Editing a minibinder against BtuD

The target was BtuD, the vitamin B12 import ATP-binding protein.

Target sequence: MSAQPLLYLHNVSVAGRLSSVTVRCRPGELVHIIGPNGAGKSTLLALMAGLQPGDGEALLLGQAIAAWSARDLARVRAYLPQQHSALALMPVFQYLQLHQPSHSDAESVDAVVQQLAERLSLADKLRRPLTQLSGGEWQRVRLAAVLLQVWPTLNPSARLLLLDEPAASLDIAQRVALDALLAELCRAGVAVIASGHDLNHTLHHADRVWLMARGELMAQGATADVMQPEALSPVFGVAFTRYALDGRHWMLAQQE

Starting binder sequence: MSEVERKVRKQVEKFLRFNPDATEEDVRQFYLLLLEELRIMGADVTDNLPAKLAEIIKEYRRRQ

Here is the predicted structure of the unmutated complex.
Amino acid sequence: MSAQPLLYLHNVSVAGRLSSVTVRCRPGELVHIIGPNGAGKSTLLALMAGLQPGDGEALLLGQAIAAWSARDLARVRAYLPQQHSALALMPVFQYLQLHQPSHSDAESVDAVVQQLAERLSLADKLRRPLTQLSGGEWQRVRLAAVLLQVWPTLNPSARLLLLDEPAASLDIAQRVALDALLAELCRAGVAVIASGHDLNHTLHHADRVWLMARGELMAQGATADVMQPEALSPVFGVAFTRYALDGRHWMLAQQE
Amino acid sequence: MSEVERKVRKQVEKFLRFNPDATEEDVRQFYLLLLEELRIMGADVTDNLPAKLAEIIKEYRRRQ
């Protein structure tokens, strides 16, 4: 087995937001960060992206994240922050080009852009200004951009994709398309760490789960081990029942 | 000039070329979005943003 994880956090803290978080991630893993709003998920993602300073040890490929050059960091990881309104009169294709990997040739970039646009139902939107997009279209454009940055055929140095609530504003078909794209990245060895609120989606798709509350890591491990009512109910303040149906497990919130 | 600065200049000039009716506020909002995206990618973005933007616009318009 590898002697070093891809990403290793040891006793990481951010004043008022995170307390003593210790986690690791291996290449090609799909990790979900779950927890209530205000649990520290976005702060943890920003810290792993190198955009939020903190205390403790945070290593990417064995090197402190703070020590990475901006150029080298951009080759290795992409980061989707929480969605904000698009305010610029930039066409979609220009926004995507901002995220293309360094030294990639135009024909290869165009081929991957076309593929991503088709799979995310954006093919007819490439010339559209960002300000004319719906929130769902804007989210899919943002996803296409970070996928382009780490796409294995364009960027063999890519190792990590960090996603803050990537399924927000997506319909069911679009979530399925995203799941397929992320699975392709994981199979190519790119680790994906994503936050979200759909517990059944996590139960069915994540390799590992980091359960957070109040800036602390409450549980971590293989999805099946963490996604238990006993762990989830105290964190979310809702009684859960887990049951099996058609060879799958389901997490159901109890009313009353 | 750094690689980041070259990317910024190229993208602002491209924006101006494709959006000839853009207002000063439109260009500023594009510039701020561009810098935020570069920062998210790990680029080291400096604090002298207004002066850099004004310089880029002046040079582009001189060539028109």
């Amino acid at each position: 087995m590898s002697a070093q994880p891809l990403l290793y956090l040891h006793n990481v803290s951010v004043a008022g937001r995170l307390s003593s978080v210790t986690v690791r991630c291996r290449p090609g893993e799909l990790v979900h960060i779950i927890g209530p709003n205000g649990a520290g998920k976005s702060t943890l993602l920003a810290l792993m992206a190198g955009l939020q300073p903190g205390d403790g040890e945070a290593l990417l490929l064995g090197q402190a994240i703070a020590a990475w050059s901006a150029r080298d960091l951009a080759r290795v990881r992409a980061y989707l922050p929480q969605q904000h309104s698009a305010l610029a009169l930039m066409p979609v294709f220009q926004y995507l080009q901002l995220h293309q990997p360094s030294h990639s040739d135009a024909e290869s970039v165009d081929a991957v852009v076309q593929q991503l646009a088709e799979r995310l139902s954006l093919a007819d939107k490439l010339r559209r200004p960002l300000t004319q997009l719906s929130g769902g279209e804007w989210q899919r454009v943002r996803l296409a951009a970070v996928l382009l940055q780490v796409w294995p055929t364009l960027n063999p140095s890519a190792r990590l994709l960090l996603l803050d609530e990537p399924a927000a504003s997506l319909d069911i078909a679009q979530r399925v398309a995203l799941d397929a794209l992320l699975a392709e990245l994981c199979r190519a060895g790119v680790a994906v760490i994503a936050s979200g609120h759909d517990l059944n989606h996590t139960l069915h798709h994540a390799d590992r789960v980091w359960l957070m509350a109040r800036g602390e890591l409450m549980a971590q491990g293989a999805t099946a081990d963490v996604m238990q009512p006993e762990a989830l109910s105290p964190v979310f303040g809702v009684a859960f029942t887990r049951y099996a149906l058609d060879g799958r497990h389901w997490m159901l919130a109890q009313q009353e | 000039m750094s690689e980041v600065e070259r990317k910024v200049r190229k993208q602002v000039e491209k924006f101006l070329r494709f959006n000839p009716d853009a207002t000063e506020e439109d260009v500023r909002q594009f510039y701020l979005l561009l810098l935020e995206e570069l920062r998210i990618m790990g680029a080291d973005v400096t604090d002298n943003l207004p002066a850099k933007l004004a310089e880029i616009i002046k040079e582009y318009r001189r060539r028109q």

All structures and binding effects described here were computed, and none was measured.

The first design carried I40→W in binder helix 2. The isoleucine had rested against target L51, Y79 and P81, with a backbone hydrogen bond to R77. With this edit, predicted binding weakened. No reliable pose emerged, though tryptophan may have been too bulky for the site. The starting binder remained the parent sequence.

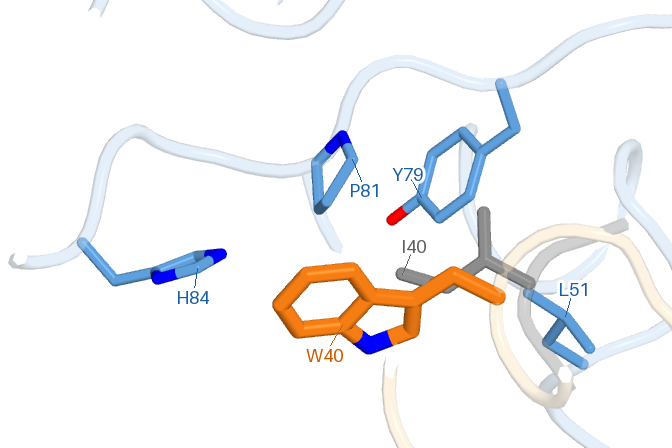
I40→W near target L51, Y79, P81 and H84, with the old side chain gray, the new one orange and target residues blue. Only one of the repeated predictions is pictured each time, with dashes for its possible hydrogen bonds; the text goes by what most predictions agree on, which may be fewer bonds.

D26→V/F30→I/R39→W changed three helix 2 residues, which had respectively touched target L89, touched M90 and grazed L51. Predicted binding, given these edits, dropped sharply. The binder could not be placed with confidence, and no single edit could be blamed.

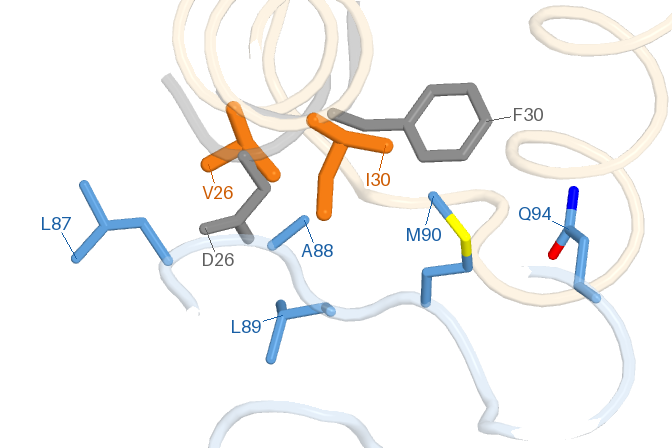
F30→I and D26→V, laid onto the parent's pose, near target L89, M90 and Q94.

K14→L replaced a helix 1 lysine that lay against target Q94 and hydrogen-bonded to Q97. The edit was expected to raise affinity greatly. Leucine kept the Q94 contact without the hydrogen bond, while binder F15, F18 and L38 gained contacts with target M90, P91 and L98, respectively. A nonpolar side chain probably let both helices settle onto this largely hydrophobic surface. This design became the parent sequence.

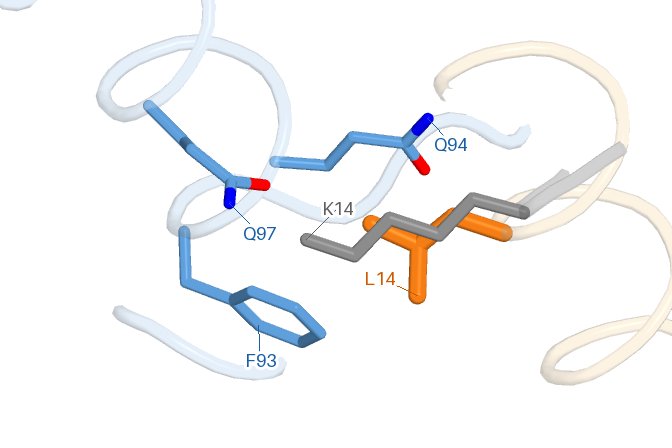
K14→L beside target F93, Q94 and Q97.

Next came Q11→M/F18→L/M41→I. In binder helix 1, Q11 had hydrogen-bonded to target Q94, and F18 had touched target P91 and F93. In helix 2, M41 had met target H99 and made a backbone hydrogen bond to R77. With these edits, modelled binding improved. M11 lay along target Q94 and L98, L18 kept target F93, and I41 added target L98 and a backbone hydrogen bond to Q149. Extra nonpolar contact around L98 may have helped, but no edit was isolated. All three entered the parent sequence.

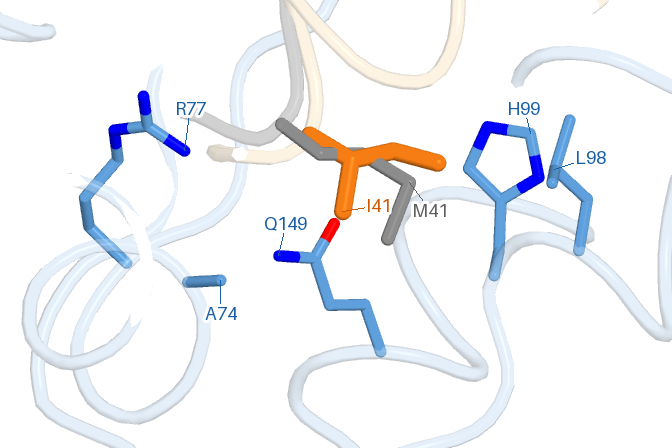
M41→I among target R77, L98, H99 and Q149.

F30→L/E37→K altered helix 2, where the phenylalanine had touched target M90 and Q94, and the glutamate had hydrogen-bonded to target Y95 and leaned on L98. Computed binding, given this pair, fell steeply, and no dependable pose was found. Lysine cannot accept a hydrogen bond as glutamate does, though losing the aromatic ring could also have mattered.

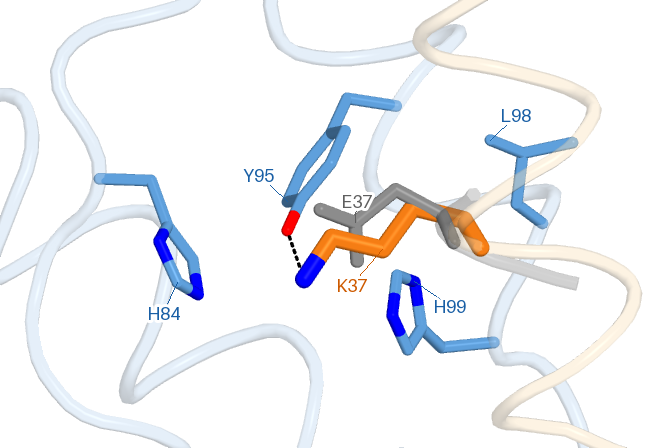
E37→K near target H84, Y95, L98 and H99.

I41→V shortened a binder side chain that contacted target L98 and H99. The edit was expected to lower affinity. Valine kept H99 and the backbone hydrogen bonds, but both it and binder K7 lost their nonpolar contact with target L98. It was probably too short to fill the site.

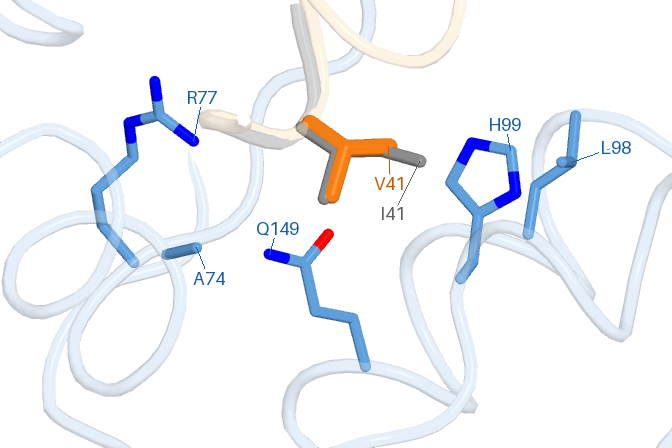
I41→V among target R77, L98, H99 and Q149.

F15→Y/E37→V replaced the helix 1 ring lying on target L89 and M90, along with the glutamate bonded to target Y95. With these edits, predicted binding weakened greatly. Both new residues kept their neighbors, but the Y95 hydrogen bond vanished. Binder F30, L38 and I41 also lost their respective links to target Q94, L98 and Q149. The missing carboxylate was a plausible cause, although the added hydroxyl was not tested separately.

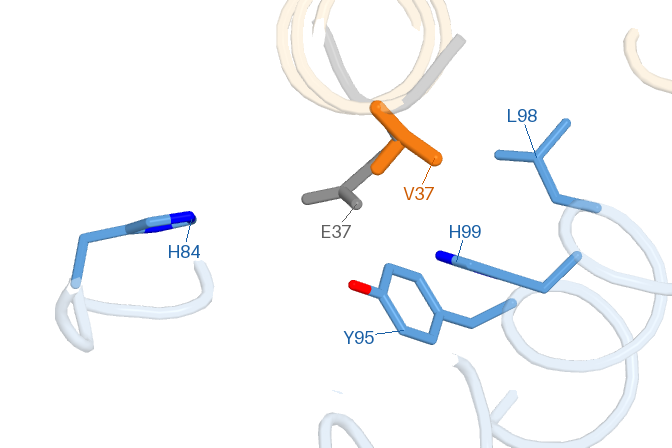
E37→V beside target H84, Y95, L98 and H99.

I41→K put a charge where the binder's isoleucine had met target L98 and H99. Modelled binding, given this edit, dropped. Lysine hydrogen-bonded to the backbone of target L98 and Q100, and some contacts formed elsewhere, but binder K7 let go of target L98 and binder L14 of target Q94. The new bonds perhaps failed to repay those losses and the cost of partly burying a charge.

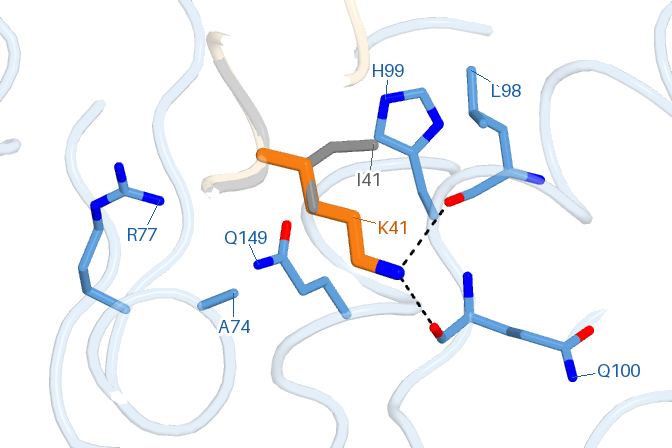
I41→K near target L98, H99, Q100 and Q149.

F30→M/I41→F/G42→N changed the binder ring on target M90, the isoleucine on target L98 and H99, and a loop glycine that skimmed target A70, R71, A74 and R77. Together the edits were expected to lower affinity greatly. Crowding at the end of helix 2 was possible, but there was no trustworthy pose to confirm it.

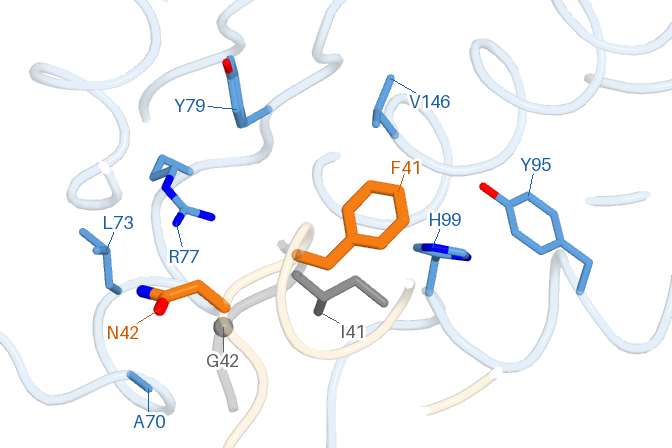
I41→F and G42→N near target A70, R77, Y79 and H99.

F30→L/I41→V/D44→L shrank the binder side chains on target M90 and L98 and replaced a loop aspartate that brushed target A70. With these edits, computed binding weakened markedly. L30 only grazed target A88 and M90, L44 made little contact, and V41 and binder L38 both lost target L98. New contacts from binder N19 and G42 apparently could not offset the looser hydrophobic fit.

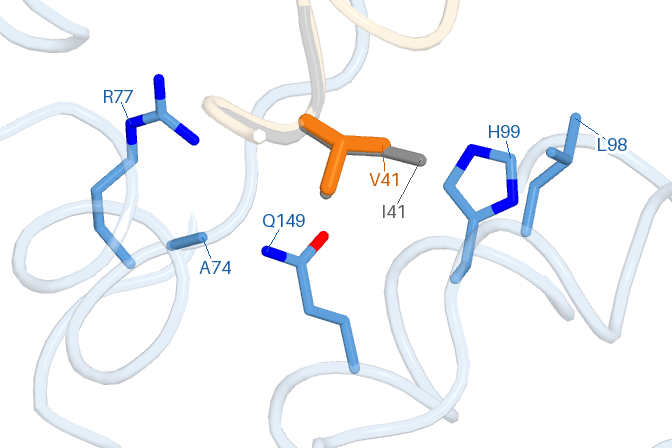
I41→V beside target A74, R77, L98 and H99.

M11→Q/I41→M/N48→K restored two starting residues, at positions that both touched target L98, and changed a helix 3 asparagine with no lasting target contact. Predicted binding, given these edits, stayed about level. Q11 hydrogen-bonded to target Q94, and both restored residues reached L98, suggesting that they were workable alternatives. The parent sequence was kept.

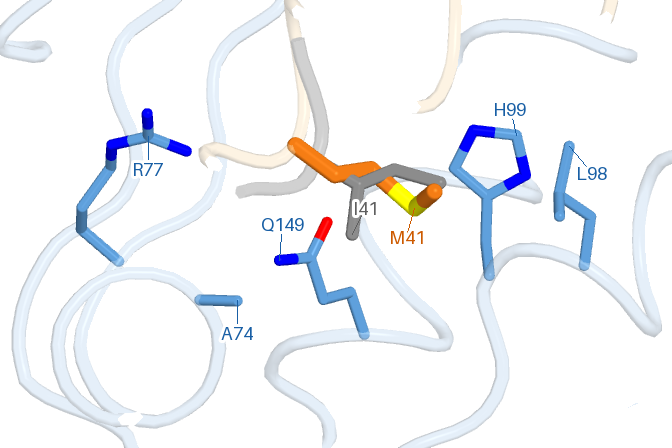
I41→M among target R77, L98, H99 and Q149.

D26→Q/I41→M edited both ends of helix 2, where the aspartate had touched target L89 and the isoleucine target L98 and H99. The pair was expected to raise affinity. Q26 stayed on target L89, M41 lay against target H99 and Q149, and binder E37 regained contact with H99. A neutral amide may have suited the nonpolar L89 better than a charge, though that edit was never tested alone. This design became the parent sequence.

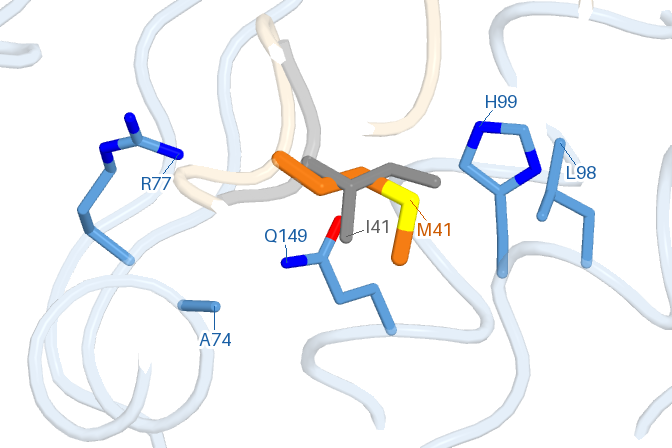
I41→M beside target A74, R77, H99 and Q149.

L34→F enlarged a helix 2 leucine that sat against target L98. With this edit, predicted binding weakened severely. No convincing pose remained, which suggested that the ring did not fit where leucine had.

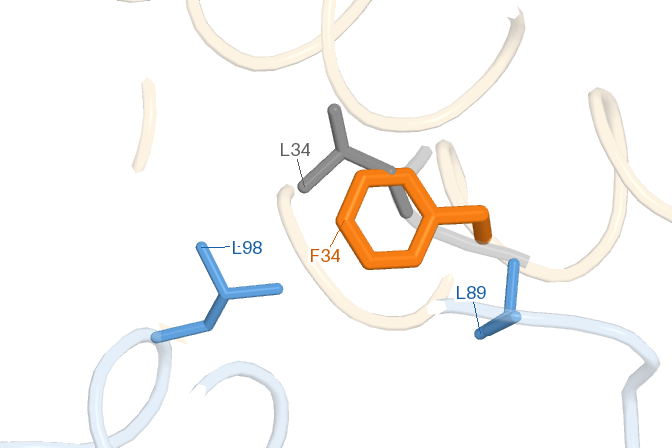
L34→F near target L89 and L98.

M41→W replaced the binder methionine lying against target H99 and Q149. Computed binding, given this edit, dropped sharply. Tryptophan added contact with target A74 and hydrogen bonds to the backbone of H99 and Q100. However, binder F15 and L33 lost target M90, and binder L18 lost target F93. The large ring probably gained its local contacts by shifting the other end of the interface.

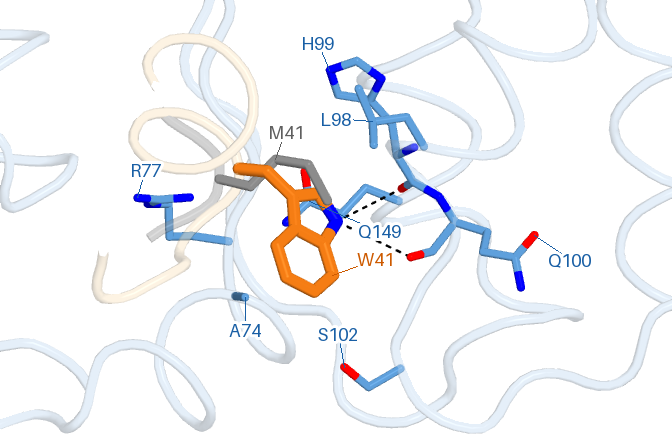
M41→W among target A74, H99, Q100 and Q149.

M11→N/E37→Y/G42→L replaced the binder methionine on target Q94 and L98, the glutamate bonded to target Y95 and H99, and the glycine close to target A70 and R77. These edits were expected to lower affinity greatly. Without a reliable pose, lost interactions could not be separated from added bulk.

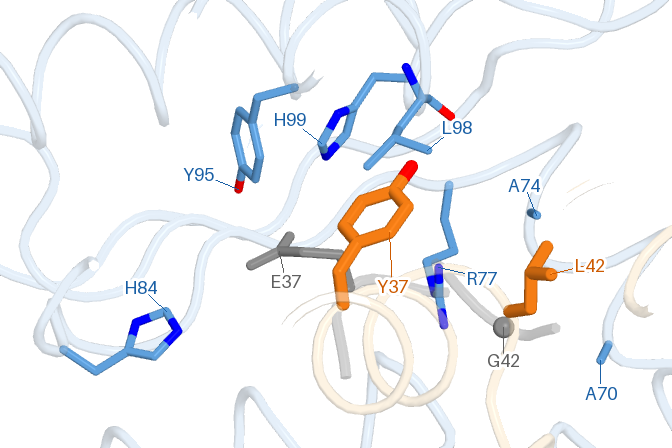
E37→Y and G42→L near target A70, R77, Y95 and H99.

F30→M/I40→P changed the helix 2 residues resting on target M90 and on target Y79 and P81, respectively. With these edits, modelled binding weakened greatly. M30 only brushed target A88, P40 touched target L51 in place of Y79 and P81, and binder F15 and L33 lost target M90. Proline may have distorted the helix, and methionine may have been a poor substitute for the ring.

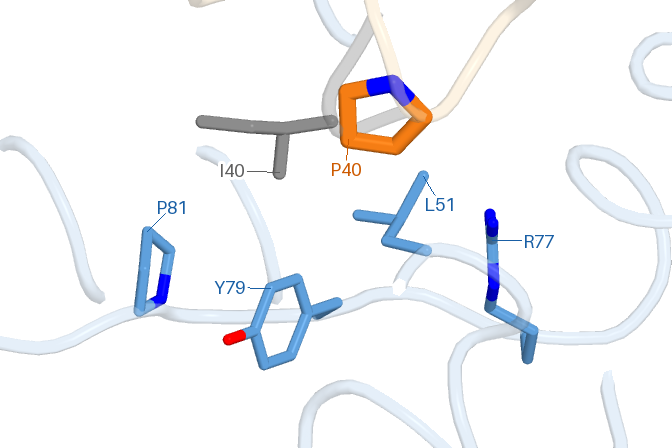
I40→P beside target L51, R77, Y79 and P81.

The best design overall came from the D26→Q/I41→M step. It differed from the start by Q11→M/K14→L/F18→L/D26→Q and was predicted to bind far better, with a confidently modelled interface.

Final binder sequence: MSEVERKVRKMVELFLRLNPDATEEQVRQFYLLLLEELRIMGADVTDNLPAKLAEIIKEYRRRQ

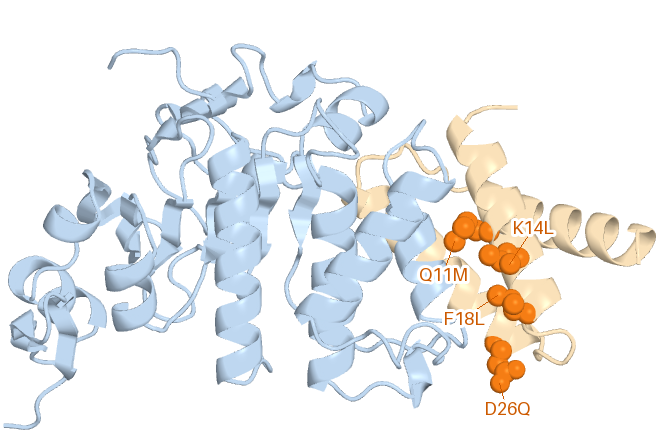
The final complex, with the target pale blue, the binder pale orange and side chains that differ from the start as orange spheres.

The predictions favored a mostly nonpolar face built from two binder helices. Binder F15, F30 and L33 covered target M90, binder L18 met target P91 and F93, and binder K7, M11, L34 and L38 surrounded target L98. Leucine at binder position 14 gave the only gain traced to a single edit. Along helix 2, the favored binder had neutral glutamine at 26, glutamate at 37 to hydrogen-bond with target Y95 and H99, and isoleucine at 40 against target Y79 and P81. Position 41 did best with a medium-sized nonpolar side chain, methionine or isoleucine.

The predictions disfavored large aromatic rings at binder positions 34, 40 and 41, as well as valine or lysine at 41. Every design that replaced binder F30, E37 or G42 also fared far worse, though always with other edits present, so keeping them was the cautious choice.